Biochemist: The target is 7,8-dihydroneopterin aldolase, a bacterial enzyme of folate biosynthesis.

Target sequence: MIIKIENLRLRTIIGVYDWEKENRQDLIINVTIDFDGRKAAESDDIDDTLDYKAINKKIISFVETNDFNLLERVAGGICDIVFEDPAVRWASVKVEKPGALRFADSVSVTEARER

Starting design, a 94-residue minibinder: NREIRRLQRRIRRVIRLIAELYADYDIDDEHAEDYFYNLQKRFRKLERARGLSPEEAEEYYRNMLETLEGILKYLRRQIRRRRRRRRRRRHRRR

Structure prediction before any mutation:
């Protein structure tokens, strides 16, 4: 089964340029998680499904309470959080930095990982 | 919404101030300039956006203003640092 966290918009210190180290920037985060949801689909029990609310809370805390140089570090850390739940089989994490390149809407890094 | 219009006016003022700094000074910070260019583009898109609640729009405008004010502060500091370095060079030559 697929759960998606779509367009999670957070602000953090990200980048290596002097002005970036002093000013928060927007990041747009998209998480796609494939997990074993068969038991939850049968039982209708919240204890049998992926706790995406807890995952989202950890992502918010990780991104907002740390300083970053690289988009890869943010994507990798979010993947680490997602894979703490053993029900996760595969995930894709896209971290987008709007306005980082002239004439482009954004630059992004995607990490895809399987268990 | 009165607060959204107030934020928009402040954003326009800060954009003009930043643009005047680039026009009046030889600022060599292409990365900050590229980001400033993209913020202006995003501001125009946000002004045309539909389907946003007043609360969502206000949040987006406040976040954009915070970044623009940060850029303005950074650029003003760079201009002051260059003026101090030029004075030190002339002082040492004496």
């Amino acid at each position: 089964m697929i759960i998606k966290i779509e367009n999670l918009r957070l602000r953090t210190i990200i980048g290596v340029y002097d002005w970036e180290k002093e000013n928060r920037q927007d990041l747009i985060i998209n998480v796609t998680i494939d997990f074993d949801g068969r038991k939850a689909a049968e039982s209708d029990d919240i204890d049998d499904t992926l706790d995406y609310k807890a995952i989202n809370k950890k992502i918010i805390s990780f991104v907002e309470t740390n300083d970053f140089n690289l988009l890869e570090r943010v994507a990798g850390g979010i993947c680490d959080i997602v894979f703490e739940d053993p029900a996760v089989r595969w995930a894709s994490v896209k971290v987008e930095k709007p306005g980082a390149l002239r004439f482009a809407d954004s630059v992004s890094v995607t990490e895809a990982r399987e268990r | 919404n009165r607060e959204i219009r107030r934020l928009q006016r402040r954003i326009r003022r800060v954009i003009r101030l930043i643009a005047e700094l680039y026009a009046d000074y030889d600022i060599d910070d292409e990365h900050a300039e590229d980001y400033f260019y993209n913020l202006q583009k995003r501001f125009r898109k946000l002004e045309r956006a539909r389907g946003l609640s007043p609360e969502e729009a206000e949040e987006y405008y406040r976040n954009m203003l915070e970044t623009l004010e940060g850029i303005l502060k950074y650029l003003r500091r760079q201009i002051r640092r260059r003026r101090r370095r030029r004075r030190r060079r002339r002082h040492r030559r004496r």

What is the site like?

Structural biologist: It spans a short target helix around Trp19, strands bearing Arg9, Arg11 and Asp26, and a loop running from Gly99 to Asp105. The binder faces it with its second and third helices. All structures and binding outcomes here are computed, not measured in the lab.

Biochemist: How does a mutant with Glu33→Gln, Tyr60→Phe and Glu66→Ile rank against the starting design?

Structural biologist: Below it in predicted binding, with no reliable placement on the target. Originally, Glu33 grazes target Arg102, Tyr60 rests against target Arg9, and Glu66 forms salt bridges with target Arg11 and Arg24. Isoleucine cannot pair with those charges, a plausible cost, though the other substitutions may contribute.

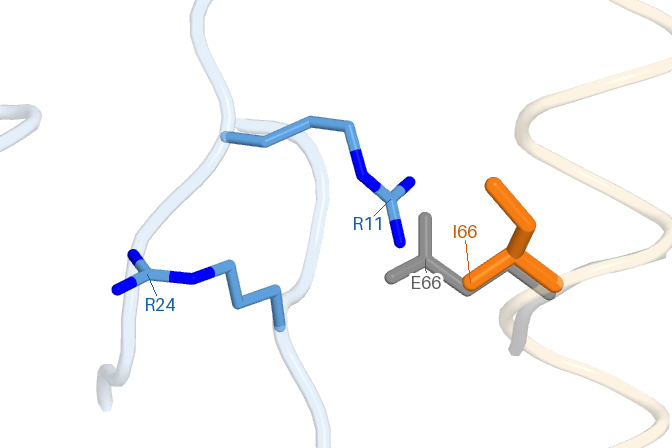
Glu66→Ile beside target Arg11 and Arg24, with the old side chain gray, the new one orange and target residues blue. Dashes in these pictures mark polar contacts in a single prediction; some don't hold up in repeat predictions, and the text doesn't count them.

Biochemist: Do His31→Leu and Tyr74→Met make a stronger or weaker binder?

Structural biologist: Weaker, the prediction says, and the pose becomes uncertain. His31 lies against target Tyr17, Trp19 and Glu20 and hydrogen-bonds to Trp19, while Tyr74 covers target Asp18 and Trp19. Leucine's side chain cannot hydrogen-bond and methionine lacks a flat ring, so either could loosen the hold on that tryptophan.

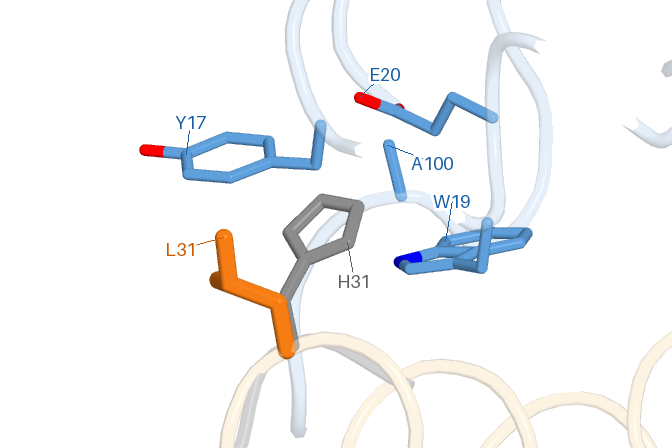
His31→Leu near target Tyr17, Trp19 and Glu20.

Biochemist: Would Glu59→Arg with Arg83→Leu improve, impair or maintain binding?

Structural biologist: They are predicted to maintain it. Neither position on the third helix has a lasting target contact before or after. Binder Arg42 slips off target Pro98, at no apparent cost. The starting design remains the working design.

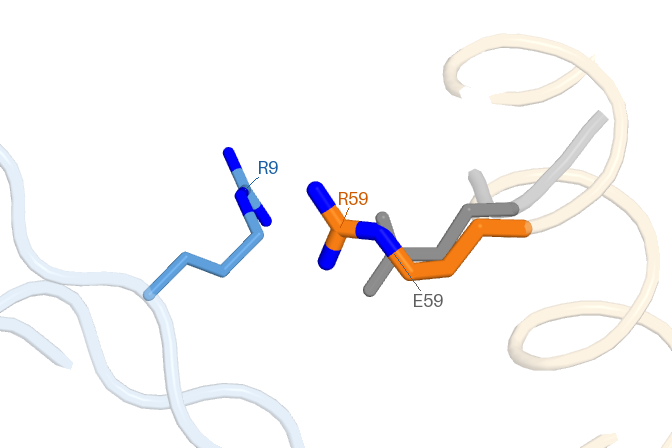
Glu59→Arg near target Arg9.

Biochemist: Where do Tyr37→Ser, Lys41→Tyr and Arg42→Leu place the binder?

Structural biologist: Below the working design in the predictions, without a dependable pose. Tyr37 leans on target Arg102 and Phe103, Lys41 pairs with target Asp105, and Arg42 pairs with target Asp26 while touching Pro98. Removing positive charge opposite those aspartates may be the trouble, but the effects cannot be separated.

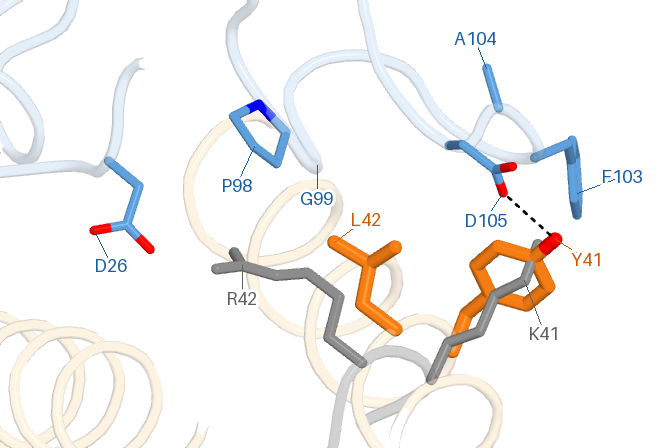
Arg42→Leu and Lys41→Tyr near target Asp26, Pro98 and Asp105.

Biochemist: Is Arg42→Tyr with Asn63→Asp stronger or weaker?

Structural biologist: Computed to be weaker, with no trustworthy arrangement of the complex. Tyrosine might still cover target Pro98, but cannot replace the salt bridge to Asp26. Asn63 sits against target Arg11, and any attraction an aspartate adds there seems insufficient.

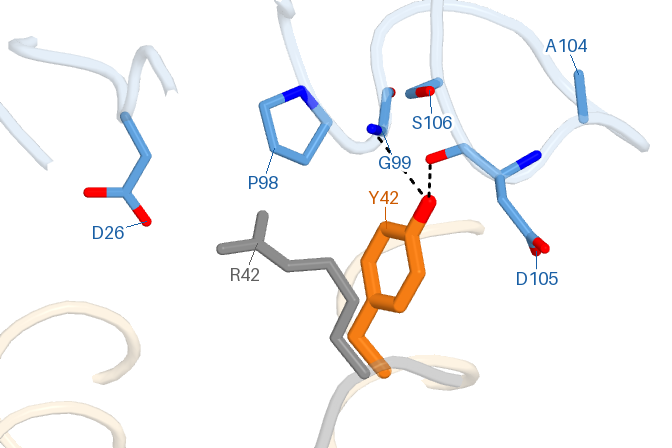
Arg42→Tyr near target Asp26, Pro98 and Asp105.

Biochemist: What should I expect from Arg42→Tyr with Asn63→Glu?

Structural biologist: Binding is likely impaired in the model, and the pose is again unresolved. A longer acid facing target Arg11 does no better. Every mutant lacking Arg42 so far loses ground, which suggests it matters, although an acid at 63 could be harmful too.

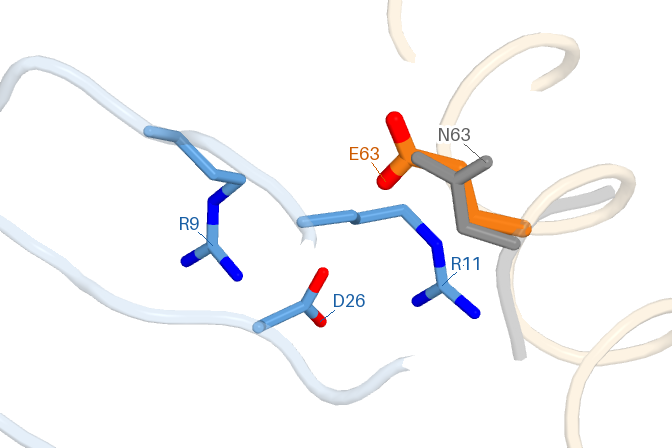
Asn63→Glu near target Arg9, Arg11 and Asp26.

Biochemist: How do Thr67→Val and Arg77→His rank?

Structural biologist: Below the working design in predicted binding, with no convincing placement. Thr67 hydrogen-bonds to target Arg11 and the backbone of Arg24, and valine has its shape without its hydroxyl. Arg77 forms a salt bridge with target Glu22, which the shorter, mostly neutral histidine would struggle to keep. Either loss could be responsible.

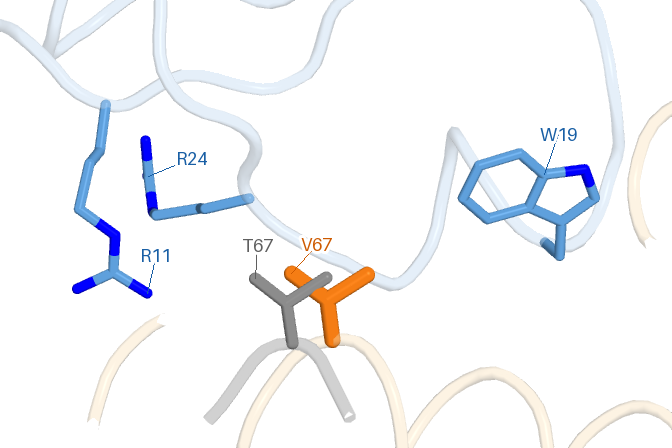
Thr67→Val near target Arg11, Trp19 and Arg24.

Biochemist: Stronger or weaker with Arg48→Ala and Asn63→Gly?

Structural biologist: Neither, the prediction is about on par, so the working design stays. Position 48 has no persistent target contact either way. Gly63 gives up asparagine's packing against target Arg11 but hydrogen-bonds to it through the backbone, so a side chain seems dispensable there. Binder Arg42 also leaves target Pro98.

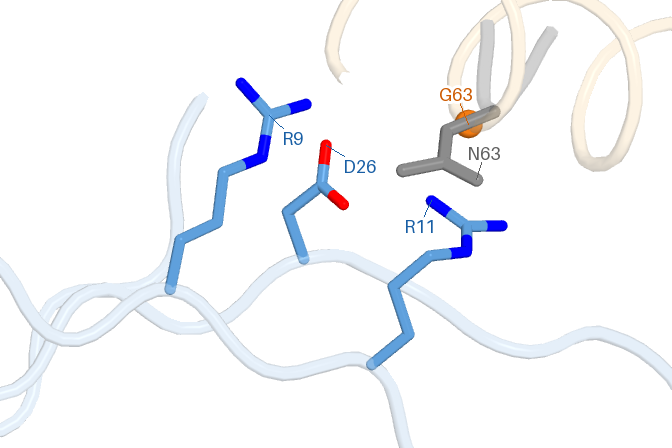
Asn63→Gly near target Arg9, Arg11 and Asp26.

Biochemist: What do Ala32→Leu and Lys45→Arg do to binding?

Structural biologist: They are predicted to improve it, and this mutant becomes the working design. Both keep their partners: Leu32 meets target Trp19, and Arg45 pairs with target Asp105. Leucine offers the indole ring more nonpolar surface, and arginine's broad charged group suits a carboxylate, so either may help. Binder Ile71 meanwhile loses touch with Trp19.

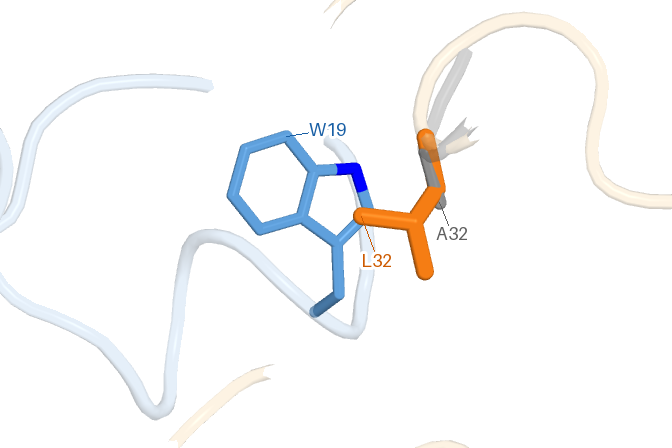
Ala32→Leu beside target Trp19.

Biochemist: Against that design, where do Leu32→Tyr and Tyr35→Phe fall?

Structural biologist: Far below it in the prediction, with no settled pose. Leu32 and Tyr35 both contact target Trp19, and Tyr35 also reaches Gln25 and Gly99. A ring at 32 may crowd the tryptophan, or the hydroxyl at 35 may be needed in those partly polar surroundings.

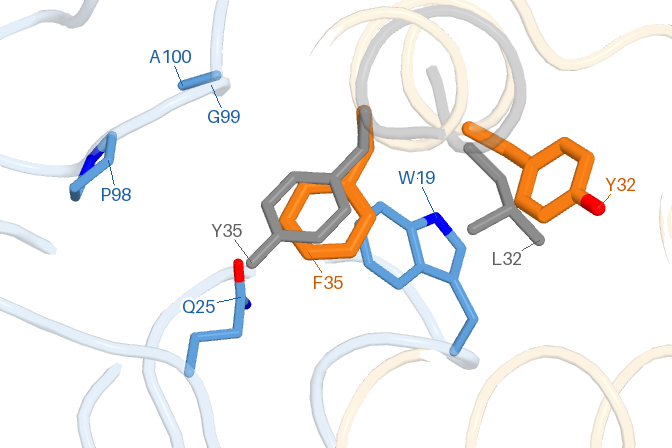
Tyr35→Phe and Leu32→Tyr near target Trp19, Gln25 and Gly99.

Biochemist: Is the mutant with Tyr37→Pro and Asn38→Gln stronger or weaker?

Structural biologist: Much weaker, as modelled. Pro37 loses tyrosine's contacts with target Arg102 and Phe103. Gln38 still touches target Gly99, but lacks asparagine's hydrogen bonds to the backbone of Gly99 and Leu101. Binder Tyr35 loses target Gln25, while binder Ile71 regains Trp19. Glutamine may be too long for the loop, and proline may distort the helix.

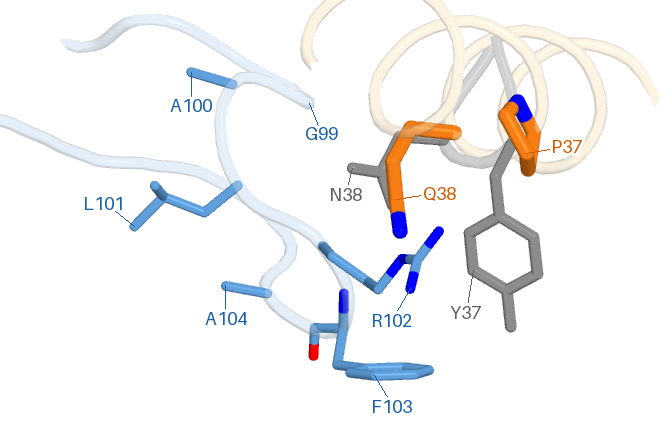
Asn38→Gln and Tyr37→Pro near target Gly99, Leu101, Arg102 and Phe103.

Biochemist: Would Tyr35→Trp with Tyr74→Ala help, hurt or change little?

Structural biologist: They are expected to hurt badly, and no reliable pose emerges. In the working design Tyr74 lies over target Asp18, Trp19 and Glu22, a surface alanine cannot cover. Tryptophan may also be too bulky for Tyr35's place between target Trp19, Gln25 and Gly99.

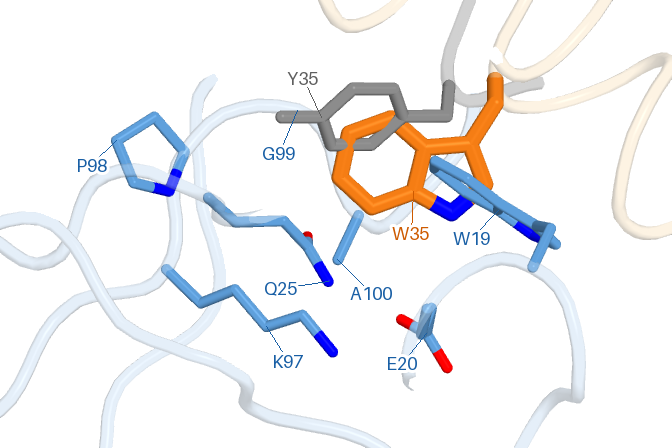
Tyr35→Trp near target Trp19, Gln25 and Gly99.

Biochemist: And how do Tyr35→Met and Tyr74→Lys rank?

Structural biologist: Far below the working design in predicted binding, again without a credible placement. Flexible chains replace both rings flanking target Trp19, and lysine's possible attraction to target Asp18 or Glu22 does not rescue the pair. Both tyrosines look important, though neither is changed alone.

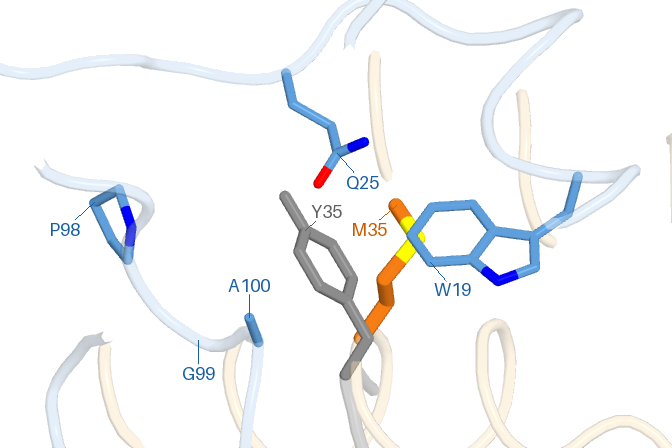
Tyr35→Met, laid onto the earlier design's pose, near target Trp19, Gln25 and Gly99.

Biochemist: Stronger or weaker with Asp29→Glu, Glu33→Phe and Glu66→Gly?

Structural biologist: Predicted weaker. Position 29 skims target Trp19 either way, and Phe33 loses a faint contact with target Arg102. Gly66 abandons the salt bridges to target Arg11 and Arg24, the likeliest cause, as isoleucine there also accompanies a decline. Elsewhere, binder Tyr35, Tyr37 and Lys41 lose target Gly99, Arg102 and Asp105, respectively.

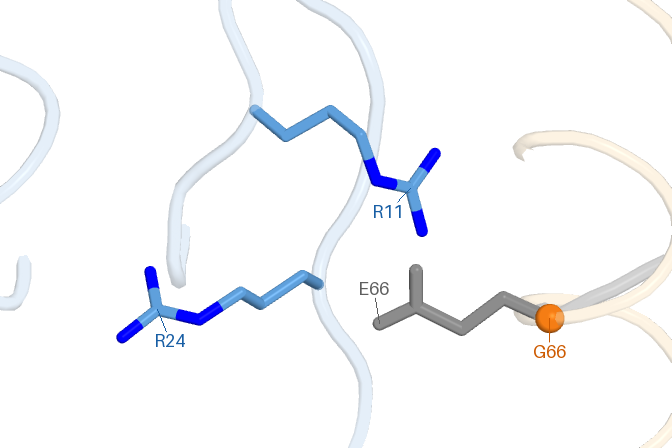
Glu66→Gly near target Arg11 and Arg24.

Biochemist: What is your estimate for His31→Gln with Asn63→Gly?

Structural biologist: Binding likely improves, by the model, and this becomes the working design. Gln31 drops the contact with target Glu20 but keeps Tyr17, Trp19 and the hydrogen bond to Trp19. Position 63 sheds its packing on target Arg11 and retains a backbone hydrogen bond to it. Binder Ile71 returns to Trp19, while binder Tyr37 and Lys41 lose target Arg102 and Asp105. Gly63 made little difference earlier, which hints at Gln31, but its companions differed and the contacts do not clearly explain the gain.

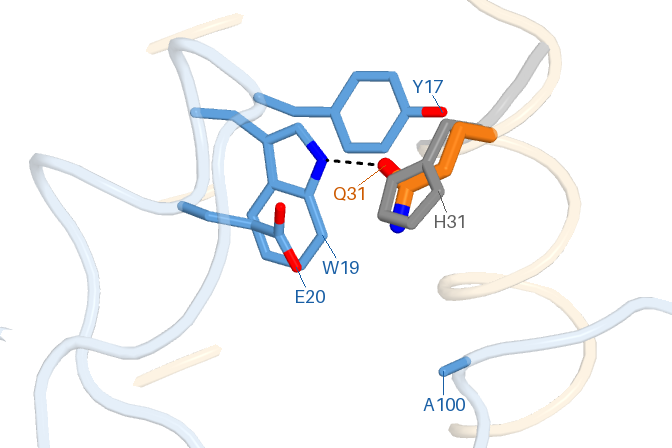
His31→Gln near target Tyr17, Trp19 and Glu20.

Biochemist: Where do Gln31→Ser and Ile71→Val stand?

Structural biologist: Level with the working design in the prediction, and they are not carried forward. Ser31 no longer nestles against target Trp19, yet still hydrogen-bonds to it and touches Tyr17. Val71 only brushes target Trp19 and Asn23, and binder Tyr37 picks up target Phe103. Hydrogen bonding may matter more than size at 31, consistent with the earlier leucine mutant.

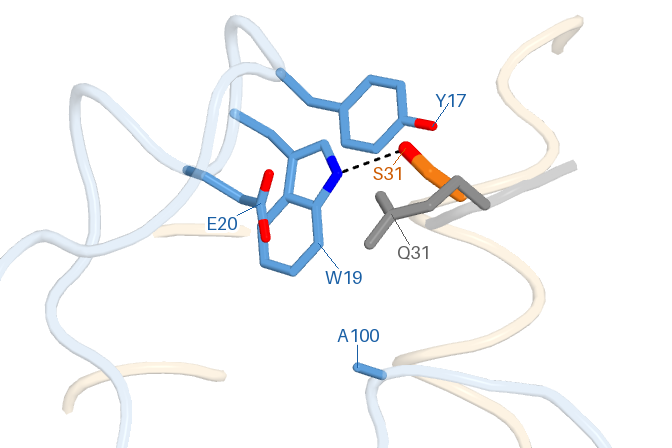
Gln31→Ser near target Tyr17, Trp19 and Glu20.

Biochemist: Do Glu59→Arg and Tyr60→Arg give a stronger or weaker binder?

Structural biologist: Stronger, as computed, so both join the working design. Glu59 hardly reaches target Arg9, whereas Arg59 hydrogen-bonds to its backbone. Arg60 lies against Arg9 as tyrosine did, despite the like charges, and arginines can indeed stack. The new bond may help, but Arg59 brought neither contact nor gain earlier, so it may depend on Arg60 or the intervening substitutions.

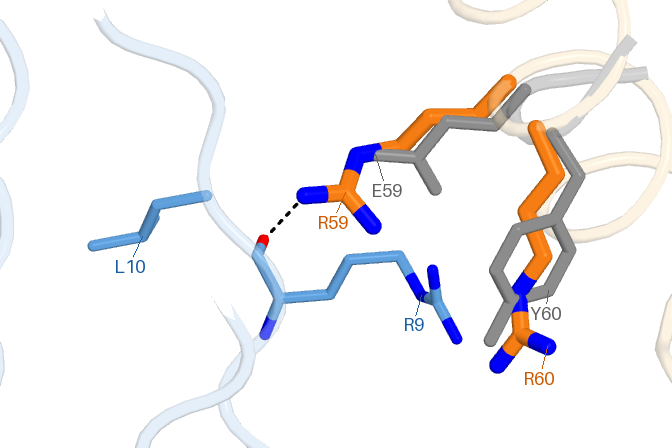
Tyr60→Arg and Glu59→Arg near target Arg9 and Leu10.

Biochemist: Would Tyr22→Phe, Asp29→Glu and Tyr37→Asp improve, impair or maintain binding?

Structural biologist: They are predicted to improve it and are carried forward. None of these binder positions holds a steady target contact before or after, so the effect appears indirect. Binder Asn38 trades a hydrogen bond to the backbone of target Leu101 for one to that of Asp105, and binder Arg42 is no longer close to the like charge of target Arg9. Those shifts may help, but the cause is unclear.

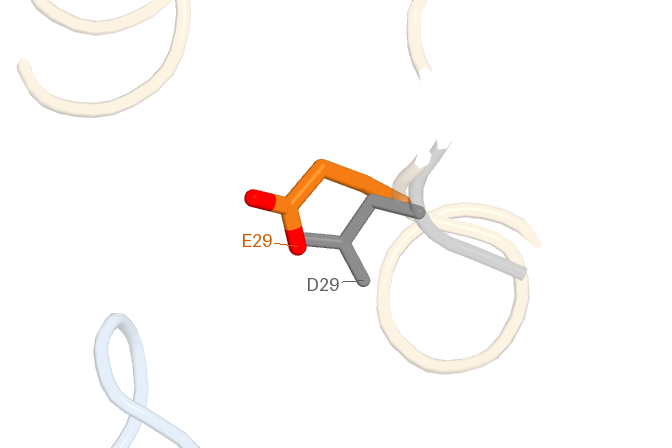
Asp29→Glu, with no target residue close enough to be drawn.

Biochemist: Which design is best overall?

Structural biologist: That last mutant, which is predicted to bind far better than the start and has a confidently modelled interface. It carries Tyr22→Phe, Asp29→Glu, His31→Gln, Ala32→Leu, Tyr37→Asp, Lys45→Arg, Glu59→Arg, Tyr60→Arg and Asn63→Gly.

Final design: NREIRRLQRRIRRVIRLIAELFADYDIDEEQLEDYFDNLQKRFRRLERARGLSPEEAERRYRGMLETLEGILKYLRRQIRRRRRRRRRRRHRRR

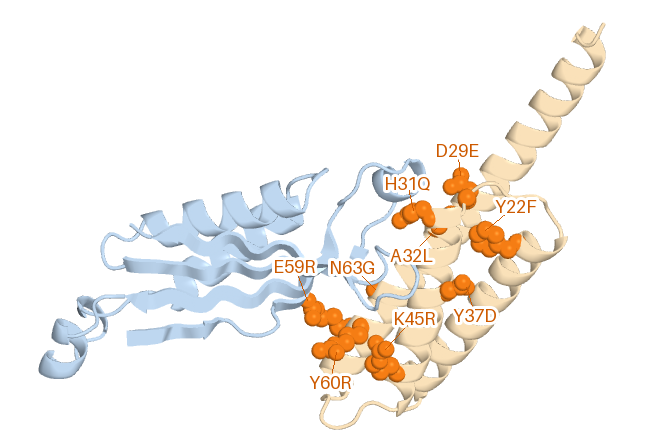
The whole final complex, with the target pale blue, the binder pale orange and side chains that differ from the start as orange spheres.

Biochemist: So what does this target want from a binder?

Structural biologist: The predictions favor surrounding target Trp19 with a hydrogen-bonding side chain at binder position 31, leucine at 32, tyrosines at 35 and 74, and an aliphatic residue at 71. Along the target's loop, they favor Asn38 for backbone hydrogen bonds, Glu30 and Asp34 opposite Arg102, Lys41 and Arg45 opposite Asp105, and Arg42 beside Pro98. On the third helix, they favor Glu66 and Thr67 facing target Arg11 and Arg24, arginines at 59 and 60 beside target Arg9, and Arg77 opposite target Glu22. Glycine is enough at 63.

They argue against replacing the tyrosines at 35 and 74, removing the charge at 42 or 66, losing the hydrogen-bonding group at 31 or 67, lengthening Asn38, or putting proline in the second helix. Since the substitutions come in groups, each warning is an inference about its position.